Engineer: The target is a cupin type-2 domain-containing protein: MSEIKKSVFDARPQDLSDEFFELIAGNDEVKIERIISRGHTSPETGWYDQAQHEWVIVLQGEGEITFADGRIIKLGVGEHINIPAHCKHKVSWTKPDEETVWLAVFYS

The starting antibody Fv, numbered sequentially along each chain, is: VH: QVQLVQSGAEVKKPGASVKVSCKASGYTFTNFDINWMRQAPGQGLEWMGWIYPETALTTYADKFQGRVTFTLDTSISTAYMELSRLRSDDTAVYYCARENIAMGAFKYWGQGTLVTVSS VL: DVVMTQSPLSLPVTLGQPASISCRSSQSVKRSRVINLLHWYLQKPGQSPQLLIYLGSNLASGVPDRFSGSGSGTDFTLKISRVEAEDVGVYYCMQNFQEPPTFGQGTKLEIK

The predicted pose of the binder on its target:
């Protein structure tokens, strides 16, 4: 167990050709991830349909989430949303010329 | 302590159906998918699909579409897998399993249920 | 579907010696630079599979540190630094990057 202070804004990958996912903490019932995007979107085909509820906040930048029922939600800094388990969604846009830092909590 | 306990072995004739139970304990049953796998004798593991108990939503692997049905009895924290129109190549051990969220892997498995299909 | 190919399929090993098992996927299972959705299971004779290694290189709770996992993208390796009698069984790699989750054919480890 490491009890070292860290910042979600530090230690970013230099290569963002793909979206970056990093496990911050977790156990059997919860997962906390840092996600860094720069113009990335979900694959054009298919939807995320995960088994866990997801609470996600944007801490830097801006992103857009589209739901299968047609709802479109833009999130700027400090804005967050809870996505229920098996609620089909995708990231439809992220700011292309700046990094977007997301913090996601997956829970049951 | 998460536990998945399955029903006992079954012997069936070709063309029949089988229903395997998976009783969960040690966690909130409705919060997690139940996944089903099978393993033919001397062979590897094959995923059959999942059911989400909160909503009864299901996904079936393409190979089993039309022959398999997942159901629930949430009052006793139990999932069921029914496979119809059995063939001899459906002889296998059938497993239910549940994921650990942080690991992203099937950590908890039932003990397995041998289903034998013979004429 | 993502095809998982293991080698060798049969692995006779002398007690106390190292063992190595390869798993290759037909497509990358890398979610990010540090996250690969690739897991290793051991199925001991007559038992259900048990999780050994998750996300390529992380030991599951209670797994001895003589086990290790490495690799990224399409090529992964499970190593046992010193084989013990309790390690007998069939080893499977599995990916759940893409539905359907798929398993390798298995590697049967035996003491010779």
């Amino acid at each position: 167990m490491s009890e070292i202070k860290k910042s979600v804004f530090d230690a970013r990958p230099q290569d963002l050709s793909d979206e970056f996912f990093e496990l911050i903490a977790g156990n059997d019932e919860v997962k906390i991830e840092r996600i860094i995007s720069r113009g990335h979107t979900s694959p054009e085909t298919g939807w995320y349909d995960q088994a866990q509820h997801e609470w996600v906040i944007v801490l830097q930048g801006e992103g857009e989430i589209t739901f299968a029922d047609g709802r479109i939600i833009k999130l700027g800094v400090g804005e967050h949303i809870n996505i229920p388990a098996h609620c089909k969604h995708k990231v439809s846009w992220t700011k292309p010329d700046e990094e977007t830092v997301w913090l996601a909590v997956f829970y049951s | 302590q998460v536990q998945l306990v399955q029903s006992g072995a079954e012997v069936k004739k070709p063309g029949a159906s089988v229903k395997v139970s998976c009783k969960a304990s040690g966690y909130t049953f409705t919060n997690f998918d139940i996944n089903w796998m099978r393993q033919a004798p001397g062979q590897g593991l094959e995923w059959m699909g999942w059911i989400y108990p909160e909503t009864a939503l299901t996904t079936y692997a393409d190979k089993f579409q039309g022959r398999v049905t997942f159901t629930l009895d949430t009052s006793i924290s139990t999932a069921y897998m029914e496979l119809s129109r059995l063939r001899s190549d459906d002889t296998a051990v059938y497993y239910c399993a549940r994921e650990n969220i942080a690991m992203g892997a099937f950590k908890y498995w039932g003990q397995g249920t041998l289903v034998t299909v013979s004429s | 579907d993502v095809v998982m190919t293991q080698s060798p399929l049969s692995l006779p090993v002398t007690l106390g010696q190292p063992a190595s098992i390869s798993c290759r996927s037909s497509q990358s299972v890398k979610r990010s630079r540090v996250i690969n959705l690739l897991h290793w299971y051991l199925q001991k004779p007559g038992q259900s599979p048990q999780l050994l290694i998750y996300l390529g290189s992380n030991l599951a709770s209670g797994v001895p540190d003589r086990f290790s996992g490495s690799g990224s993208g399409t090529d992964f390796t499970l190593k046992i630094s010193r084989v013990e009698a309790e390690d007998v069984g069939v080893y499977y790699c599995m990916q759940n990057f893409q539905e359907p989750p798929t398993f390798g054919q298995g590697t049967k480890l035996e003491i010779k």

Analyst: All structures and binding outcomes here are computed predictions, with no experiment behind them.

Engineer: Heavy Asn100 lies against target Asp28 and hydrogen-bonds to it. Would asparagine 100 to arginine tighten or loosen the grip on the target?

Analyst: Loosen it, and greatly, the prediction says. The candidate has no reliable placement, so its contacts are unknown. Arginine beside an aspartate sounds attractive, but the site probably needs a short hydrogen-bonding side chain.

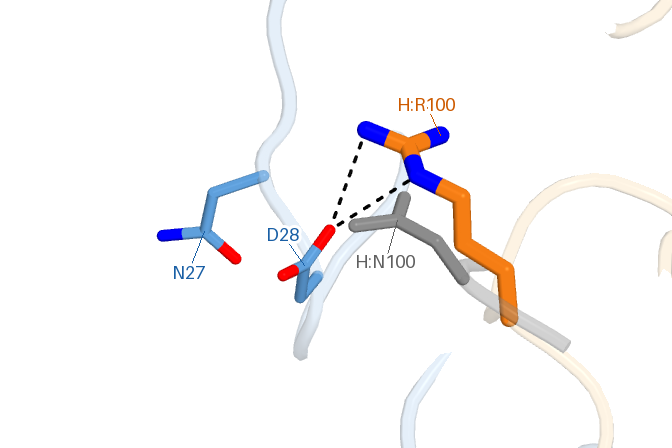
Heavy asparagine 100 to arginine near target Asn27 and Asp28, with the old side chain gray, the new one orange and target residues blue. Each close-up shows one of several predicted models, with close polar atoms joined by dashes; the text goes by what most predictions agree on, which may be fewer bonds.

Engineer: Heavy Asp33 hydrogen-bonds to target His86. Is the aspartate 33 to lysine candidate a weaker or stronger partner for the target?

Analyst: Much weaker, it appears from the model, which cannot settle on a binding position. Lysine reverses the charge and adds length, likely spoiling the pairing with the histidine.

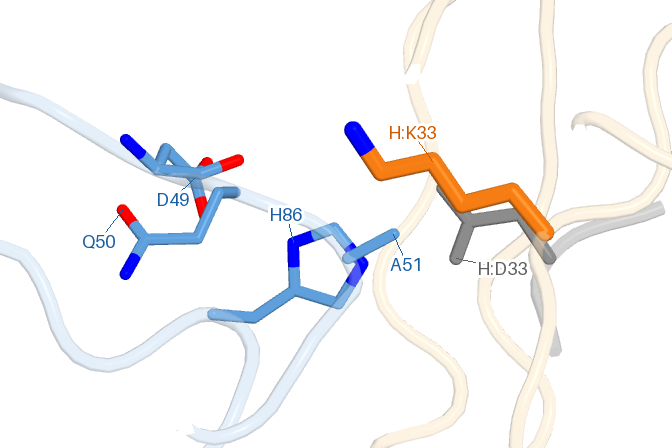
Heavy aspartate 33 to lysine, laid onto the reference pose, with target Asp49, Ala51 and His86.

Engineer: Light Arg33 only grazes target Pro13 and Phe20. Does arginine 33 to leucine weaken binding?

Analyst: No, it strengthens predicted binding, and this candidate becomes the reference. The leucine rests on target Phe20, and light Val34 now does too. An aromatic ring plausibly suits a compact hydrophobic neighbor better than a flexible charged one.

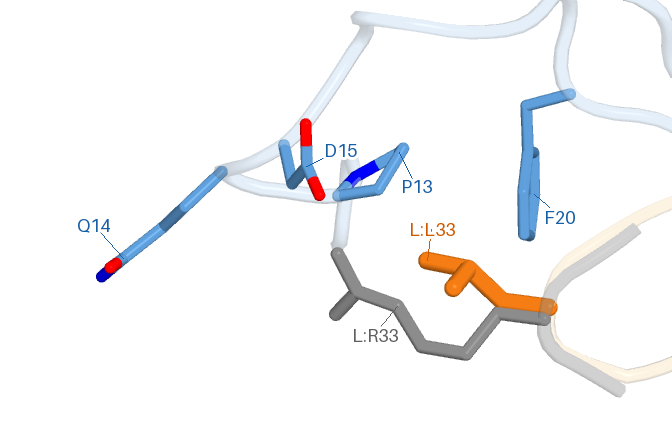
Light arginine 33 to leucine, with target Pro13, Asp15 and Phe20.

Engineer: Heavy Arg98 forms a salt bridge with target Asp28. Would arginine 98 to glutamate tighten or loosen the grip?

Analyst: Loosen it sharply, by prediction, with no dependable bound arrangement. The likely cause is that attraction to the aspartate turns into repulsion.

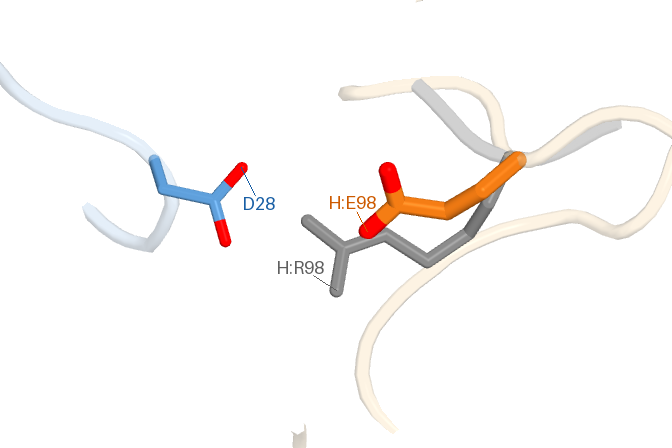
Heavy arginine 98 to glutamate, laid onto the reference pose, with target Asp28.

Engineer: Heavy Ile101 touches target Asp28, Glu29, Val30 and Gln52, and its backbone hydrogen-bonds to that of Asp28. Does isoleucine 101 to valine make a weaker or stronger partner?

Analyst: Stronger, as modelled, so this is the new reference. Valine keeps all those contacts and adds target Lys31. Being one carbon smaller with the same branching near the backbone, it may let the loop sit more snugly.

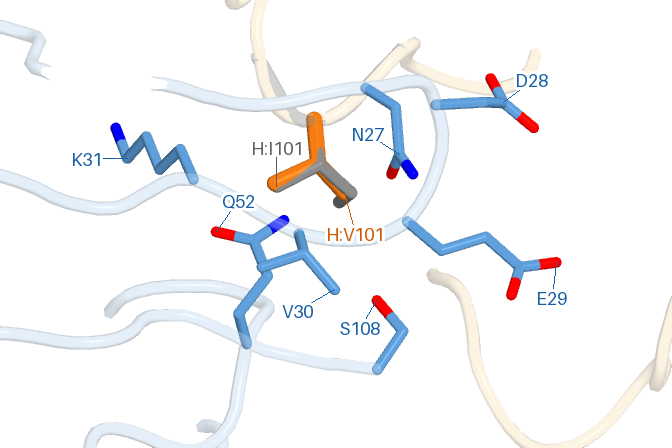
Heavy isoleucine 101 to valine, with target Asn27 through Lys31 and Gln52.

Engineer: Heavy Phe32 leans on target Glu29 and Ser108. Does phenylalanine 32 to arginine weaken binding?

Analyst: Yes, it is predicted to. Arginine forms salt bridges with target Asp28 and Glu29, and hydrogen-bonds to Ser108 and the Asp28 backbone. Those contacts look favorable and do not explain the loss. Perhaps they fail to repay the cost of losing the ring and stripping water from charged groups.

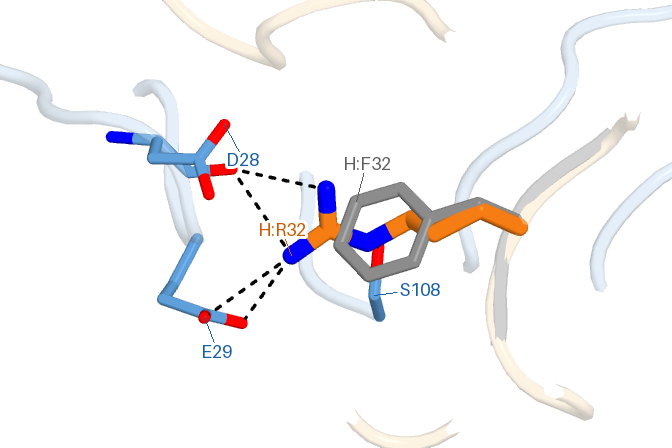
Heavy phenylalanine 32 to arginine, with target Asp28, Glu29 and Ser108.

Engineer: In the reference, heavy Asp33 both presses against target His86 and hydrogen-bonds to it. Would aspartate 33 to tyrosine tighten or loosen the grip?

Analyst: Loosen it badly, in the prediction, and no trustworthy complex emerges. With lysine and tyrosine both faring so poorly, the position seems to need aspartate's small size, its charge, or both.

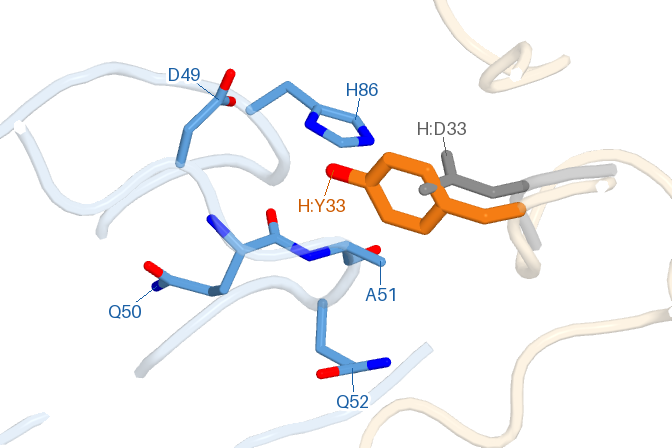
Heavy aspartate 33 to tyrosine, laid onto the reference pose, with target Asp49 through Gln52 and His86.

Engineer: Light Ile35 sits against target Phe21 and Glu22. Is the isoleucine 35 to glycine candidate a weaker or stronger partner?

Analyst: Far weaker, as computed. Glycine hardly reaches Phe21, and the antibody shifts. Heavy Asn100 and Val101 lose their hydrogen bonds to target Asp28, and heavy Leu57 leaves target His86. New contacts, including a salt bridge from light Lys30 to target Asp18, do not compensate. The isoleucine probably helps hold the whole interface in register.

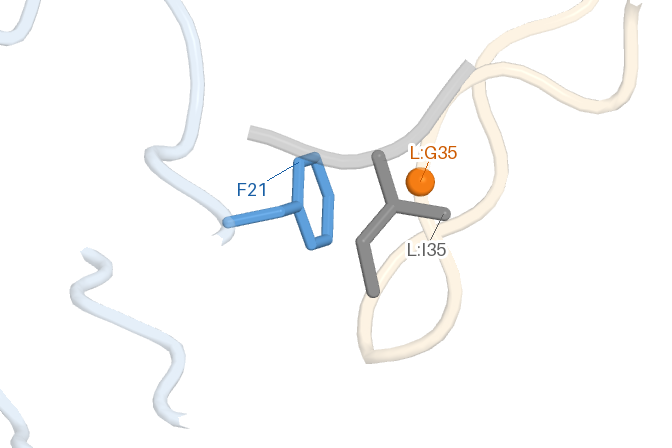
Light isoleucine 35 to glycine, with target Phe21 and the reference laid onto the candidate's pose.

Engineer: Light Ser32 contacts target Phe20 and Phe21 and hydrogen-bonds to the Phe21 backbone. Does serine 32 to glycine weaken binding?

Analyst: No, it greatly strengthens modelled binding, and the candidate takes over as reference. Glycine only brushes target Asp18, Glu19 and Phe21. However, light Leu33 now reaches target Pro13 and Asp15 and makes a backbone-to-backbone hydrogen bond with Glu19. Glycine's small size and flexibility likely let the loop seat its neighbor better.

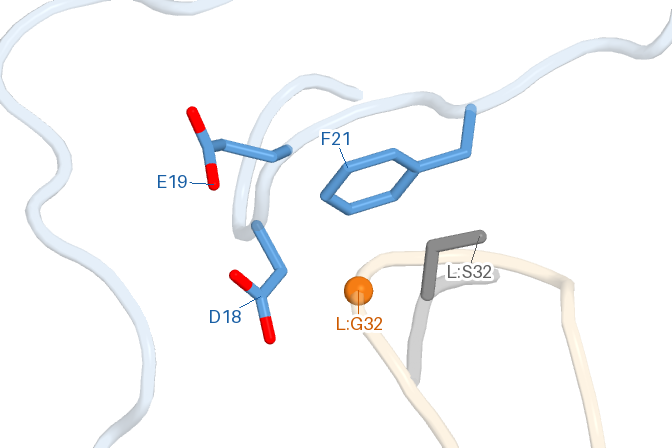
Light serine 32 to glycine, with target Asp18, Glu19 and Phe21 and the reference laid onto the candidate's pose.

Engineer: Light Ile35 now rests on target Phe21 alone. Would isoleucine 35 to tryptophan tighten or loosen the grip?

Analyst: Loosen it severely, the model suggests, leaving the antibody's placement uncertain. Tryptophan may simply be too bulky. Together with the glycine result, that points to a medium-sized hydrophobic side chain here.

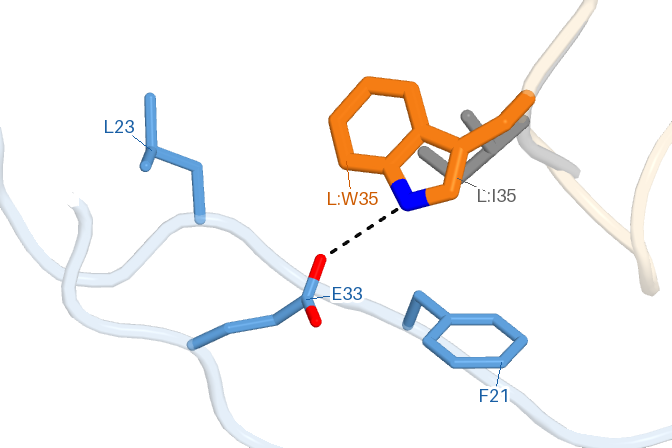
Light isoleucine 35 to tryptophan, with target Phe21, Leu23 and Glu33.

Engineer: Heavy Ala102 lies on target Gly26 and Asn27, sharing a backbone hydrogen bond with the latter. Is the alanine 102 to leucine candidate a weaker or stronger partner?

Analyst: Apparently neither, by prediction, so the reference keeps alanine. Leucine preserves those contacts and also reaches target Leu23. The backbone bond may matter more than the side chain.

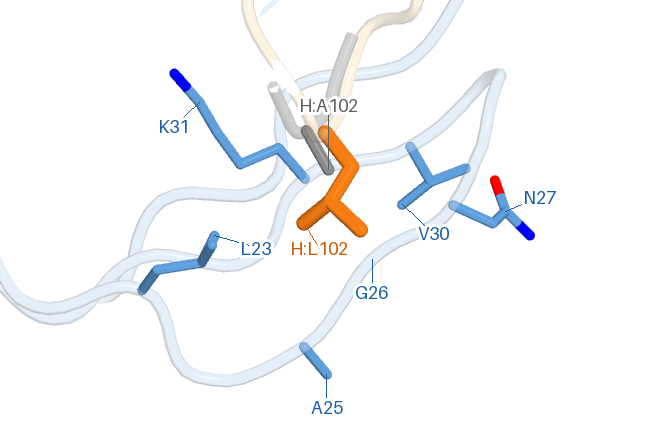
Heavy alanine 102 to leucine, with target Leu23, Gly26 and Asn27.

Engineer: Heavy Gly104 has no consistent contact with the target. Does glycine 104 to glutamate weaken binding?

Analyst: No, it is expected to strengthen it, and the substitution joins the reference. Glutamate lies along target Lys31 and forms a salt bridge with it. Target Glu33 brings a like charge close by, but the new pairing seems to outweigh that repulsion.

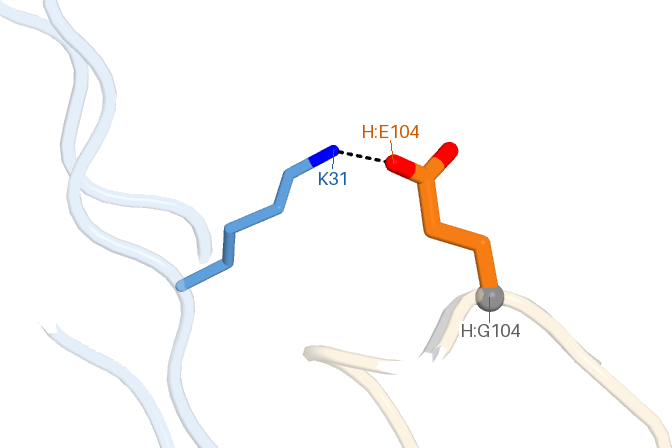
Heavy glycine 104 to glutamate, with target Lys31.

Engineer: Heavy Val101 touches target Asp28 through Lys31 and Gln52, with its backbone bond to Asp28. Would valine 101 to isoleucine, restoring the starting residue, tighten or loosen the grip?

Analyst: Loosen it, as computed, so valine stays. The contact with target Lys31 disappears while the others remain. This mirrors the earlier comparison and suggests that valine still fits better after the intervening substitutions.

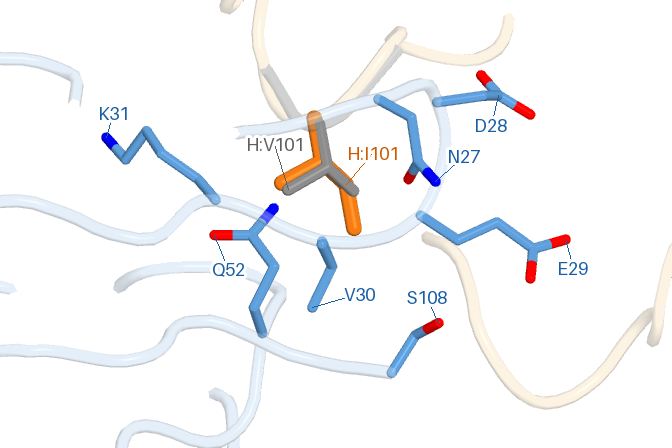
Heavy valine 101 to isoleucine, with target Asn27 through Lys31 and Gln52.

Engineer: Heavy Ala102 still meets target Gly26 and Asn27. Does alanine 102 to glutamine make a weaker or stronger partner?

Analyst: Apparently neither, in the model, and the reference stands. Glutamine keeps the existing contacts, touches target Leu23 and adds a side-chain hydrogen bond to the Asn27 backbone. Meanwhile, heavy Glu104 loses its packing against target Lys31. Gains and losses may cancel, although the leucine result suggests the position is simply tolerant.

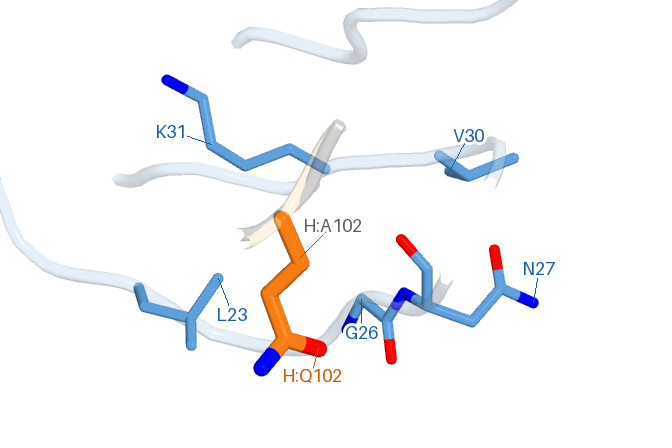
Heavy alanine 102 to glutamine, with target Leu23, Gly26, Asn27 and Lys31.

Engineer: Heavy Phe32 remains against target Glu29 and Ser108. Does phenylalanine 32 to glutamate weaken binding?

Analyst: Yes, it does in the prediction. Glutamate hydrogen-bonds to target Gln52 and Ser108, and its neighbors gain contacts too. But heavy Arg98 trades its salt bridge with target Asp28 for a hydrogen bond to that residue's backbone, and heavy Asn100 loses its packing there. Since either charge does worse than phenylalanine, the ring's flat, nonpolar surface is probably what suits this spot.

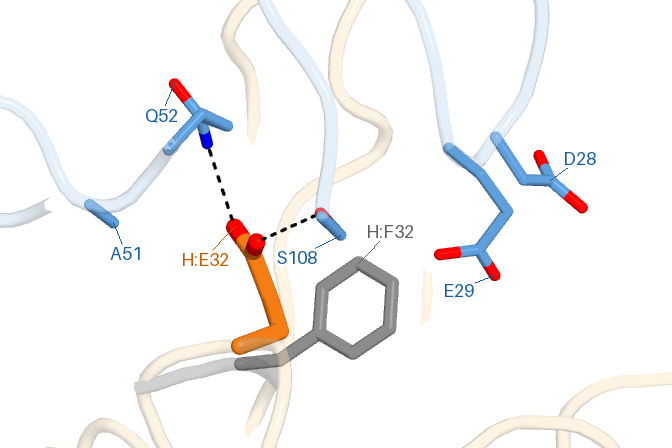
Heavy phenylalanine 32 to glutamate, with target Asp28, Glu29, Gln52 and Ser108.

Engineer: Heavy Val101 still spans target Asp28 through Lys31 and Gln52. Would valine 101 to tyrosine tighten or loosen the grip?

Analyst: Loosen it, by the model's estimate. Tyrosine keeps the backbone bond and extends to target Tyr107 and Ser108, but gives up Lys31. Heavy Phe32 also loses its contact with target Ser108. As with isoleucine, extra bulk seems to fit less well, here perhaps by crowding a neighbor.

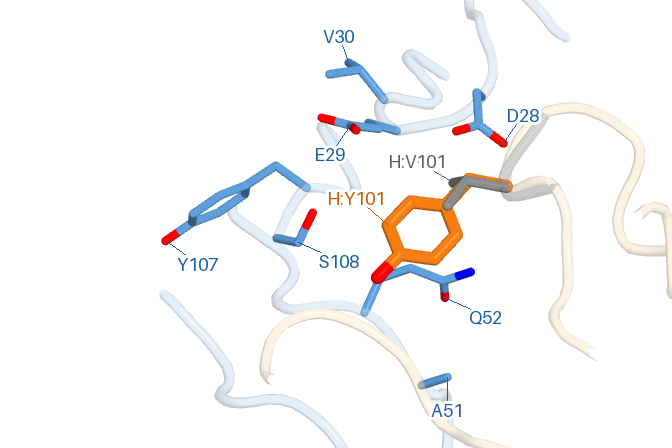
Heavy valine 101 to tyrosine, with target Asp28 through Val30, Gln52, Tyr107 and Ser108.

Engineer: Heavy Glu54 makes only glancing contact with target His53. Is the glutamate 54 to leucine candidate a weaker or stronger partner?

Analyst: Apparently neither, as predicted, so glutamate is retained. Leucine finds no lasting contact with the target. The position probably lies too near the edge of the interface to matter much.

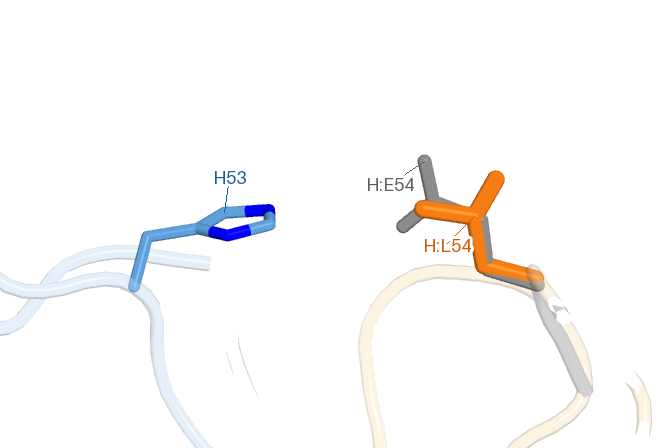
Heavy glutamate 54 to leucine, with target His53.

Engineer: Which candidate is best overall?

Analyst: The one combining light arginine 33 to leucine, light serine 32 to glycine, heavy isoleucine 101 to valine and heavy glycine 104 to glutamate. It is predicted to bind far better than the start, with a confidently modelled interface. Its sequence is: VH: QVQLVQSGAEVKKPGASVKVSCKASGYTFTNFDINWMRQAPGQGLEWMGWIYPETALTTYADKFQGRVTFTLDTSISTAYMELSRLRSDDTAVYYCARENVAMEAFKYWGQGTLVTVSS VL: DVVMTQSPLSLPVTLGQPASISCRSSQSVKRGLVINLLHWYLQKPGQSPQLLIYLGSNLASGVPDRFSGSGSGTDFTLKISRVEAEDVGVYYCMQNFQEPPTFGQGTKLEIK

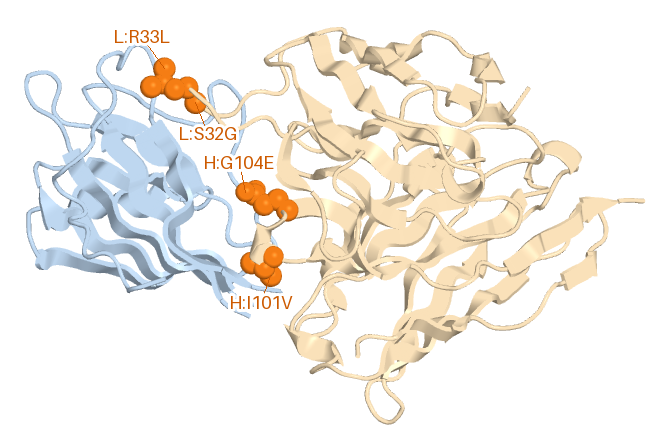
The whole final complex, with the target pale blue, the antibody pale orange and side chains that differ from the start as orange spheres.

Engineer: What does this target want from a binder?

Analyst: The predictions favor holding three patches. Around target Asp28, they favor a positive charge at heavy 98 and a short hydrogen-bonding side chain at heavy 100, with heavy Tyr108 also bonding to that aspartate. Heavy 101 and 102 pair with the target's backbone. Compact valine does best at 101, while 102 accepts alanine, leucine or glutamine. Nearby, phenylalanine is preferred at heavy 32, and glutamate at heavy 104 to meet target Lys31.

At target His86, they favor a small acidic residue at heavy 33. Heavy Trp50, Tyr52 and Leu57 also surround the histidine, though no candidate tests them.

Around target Phe20 and Phe21, they favor medium-sized hydrophobic side chains at light 33 through 35, with glycine at light 32 apparently letting the loop settle. Light Arg31 adds a salt bridge to target Glu33.

The predictions argue against reversing the charge at heavy 33 or 98, adding bulk at heavy 33, 100 or 101, placing a charge at heavy 32, and making light 35 much smaller or larger. Extra polar contacts alone do not ensure better predicted binding, so each substitution is best judged along with its effect on its neighbors.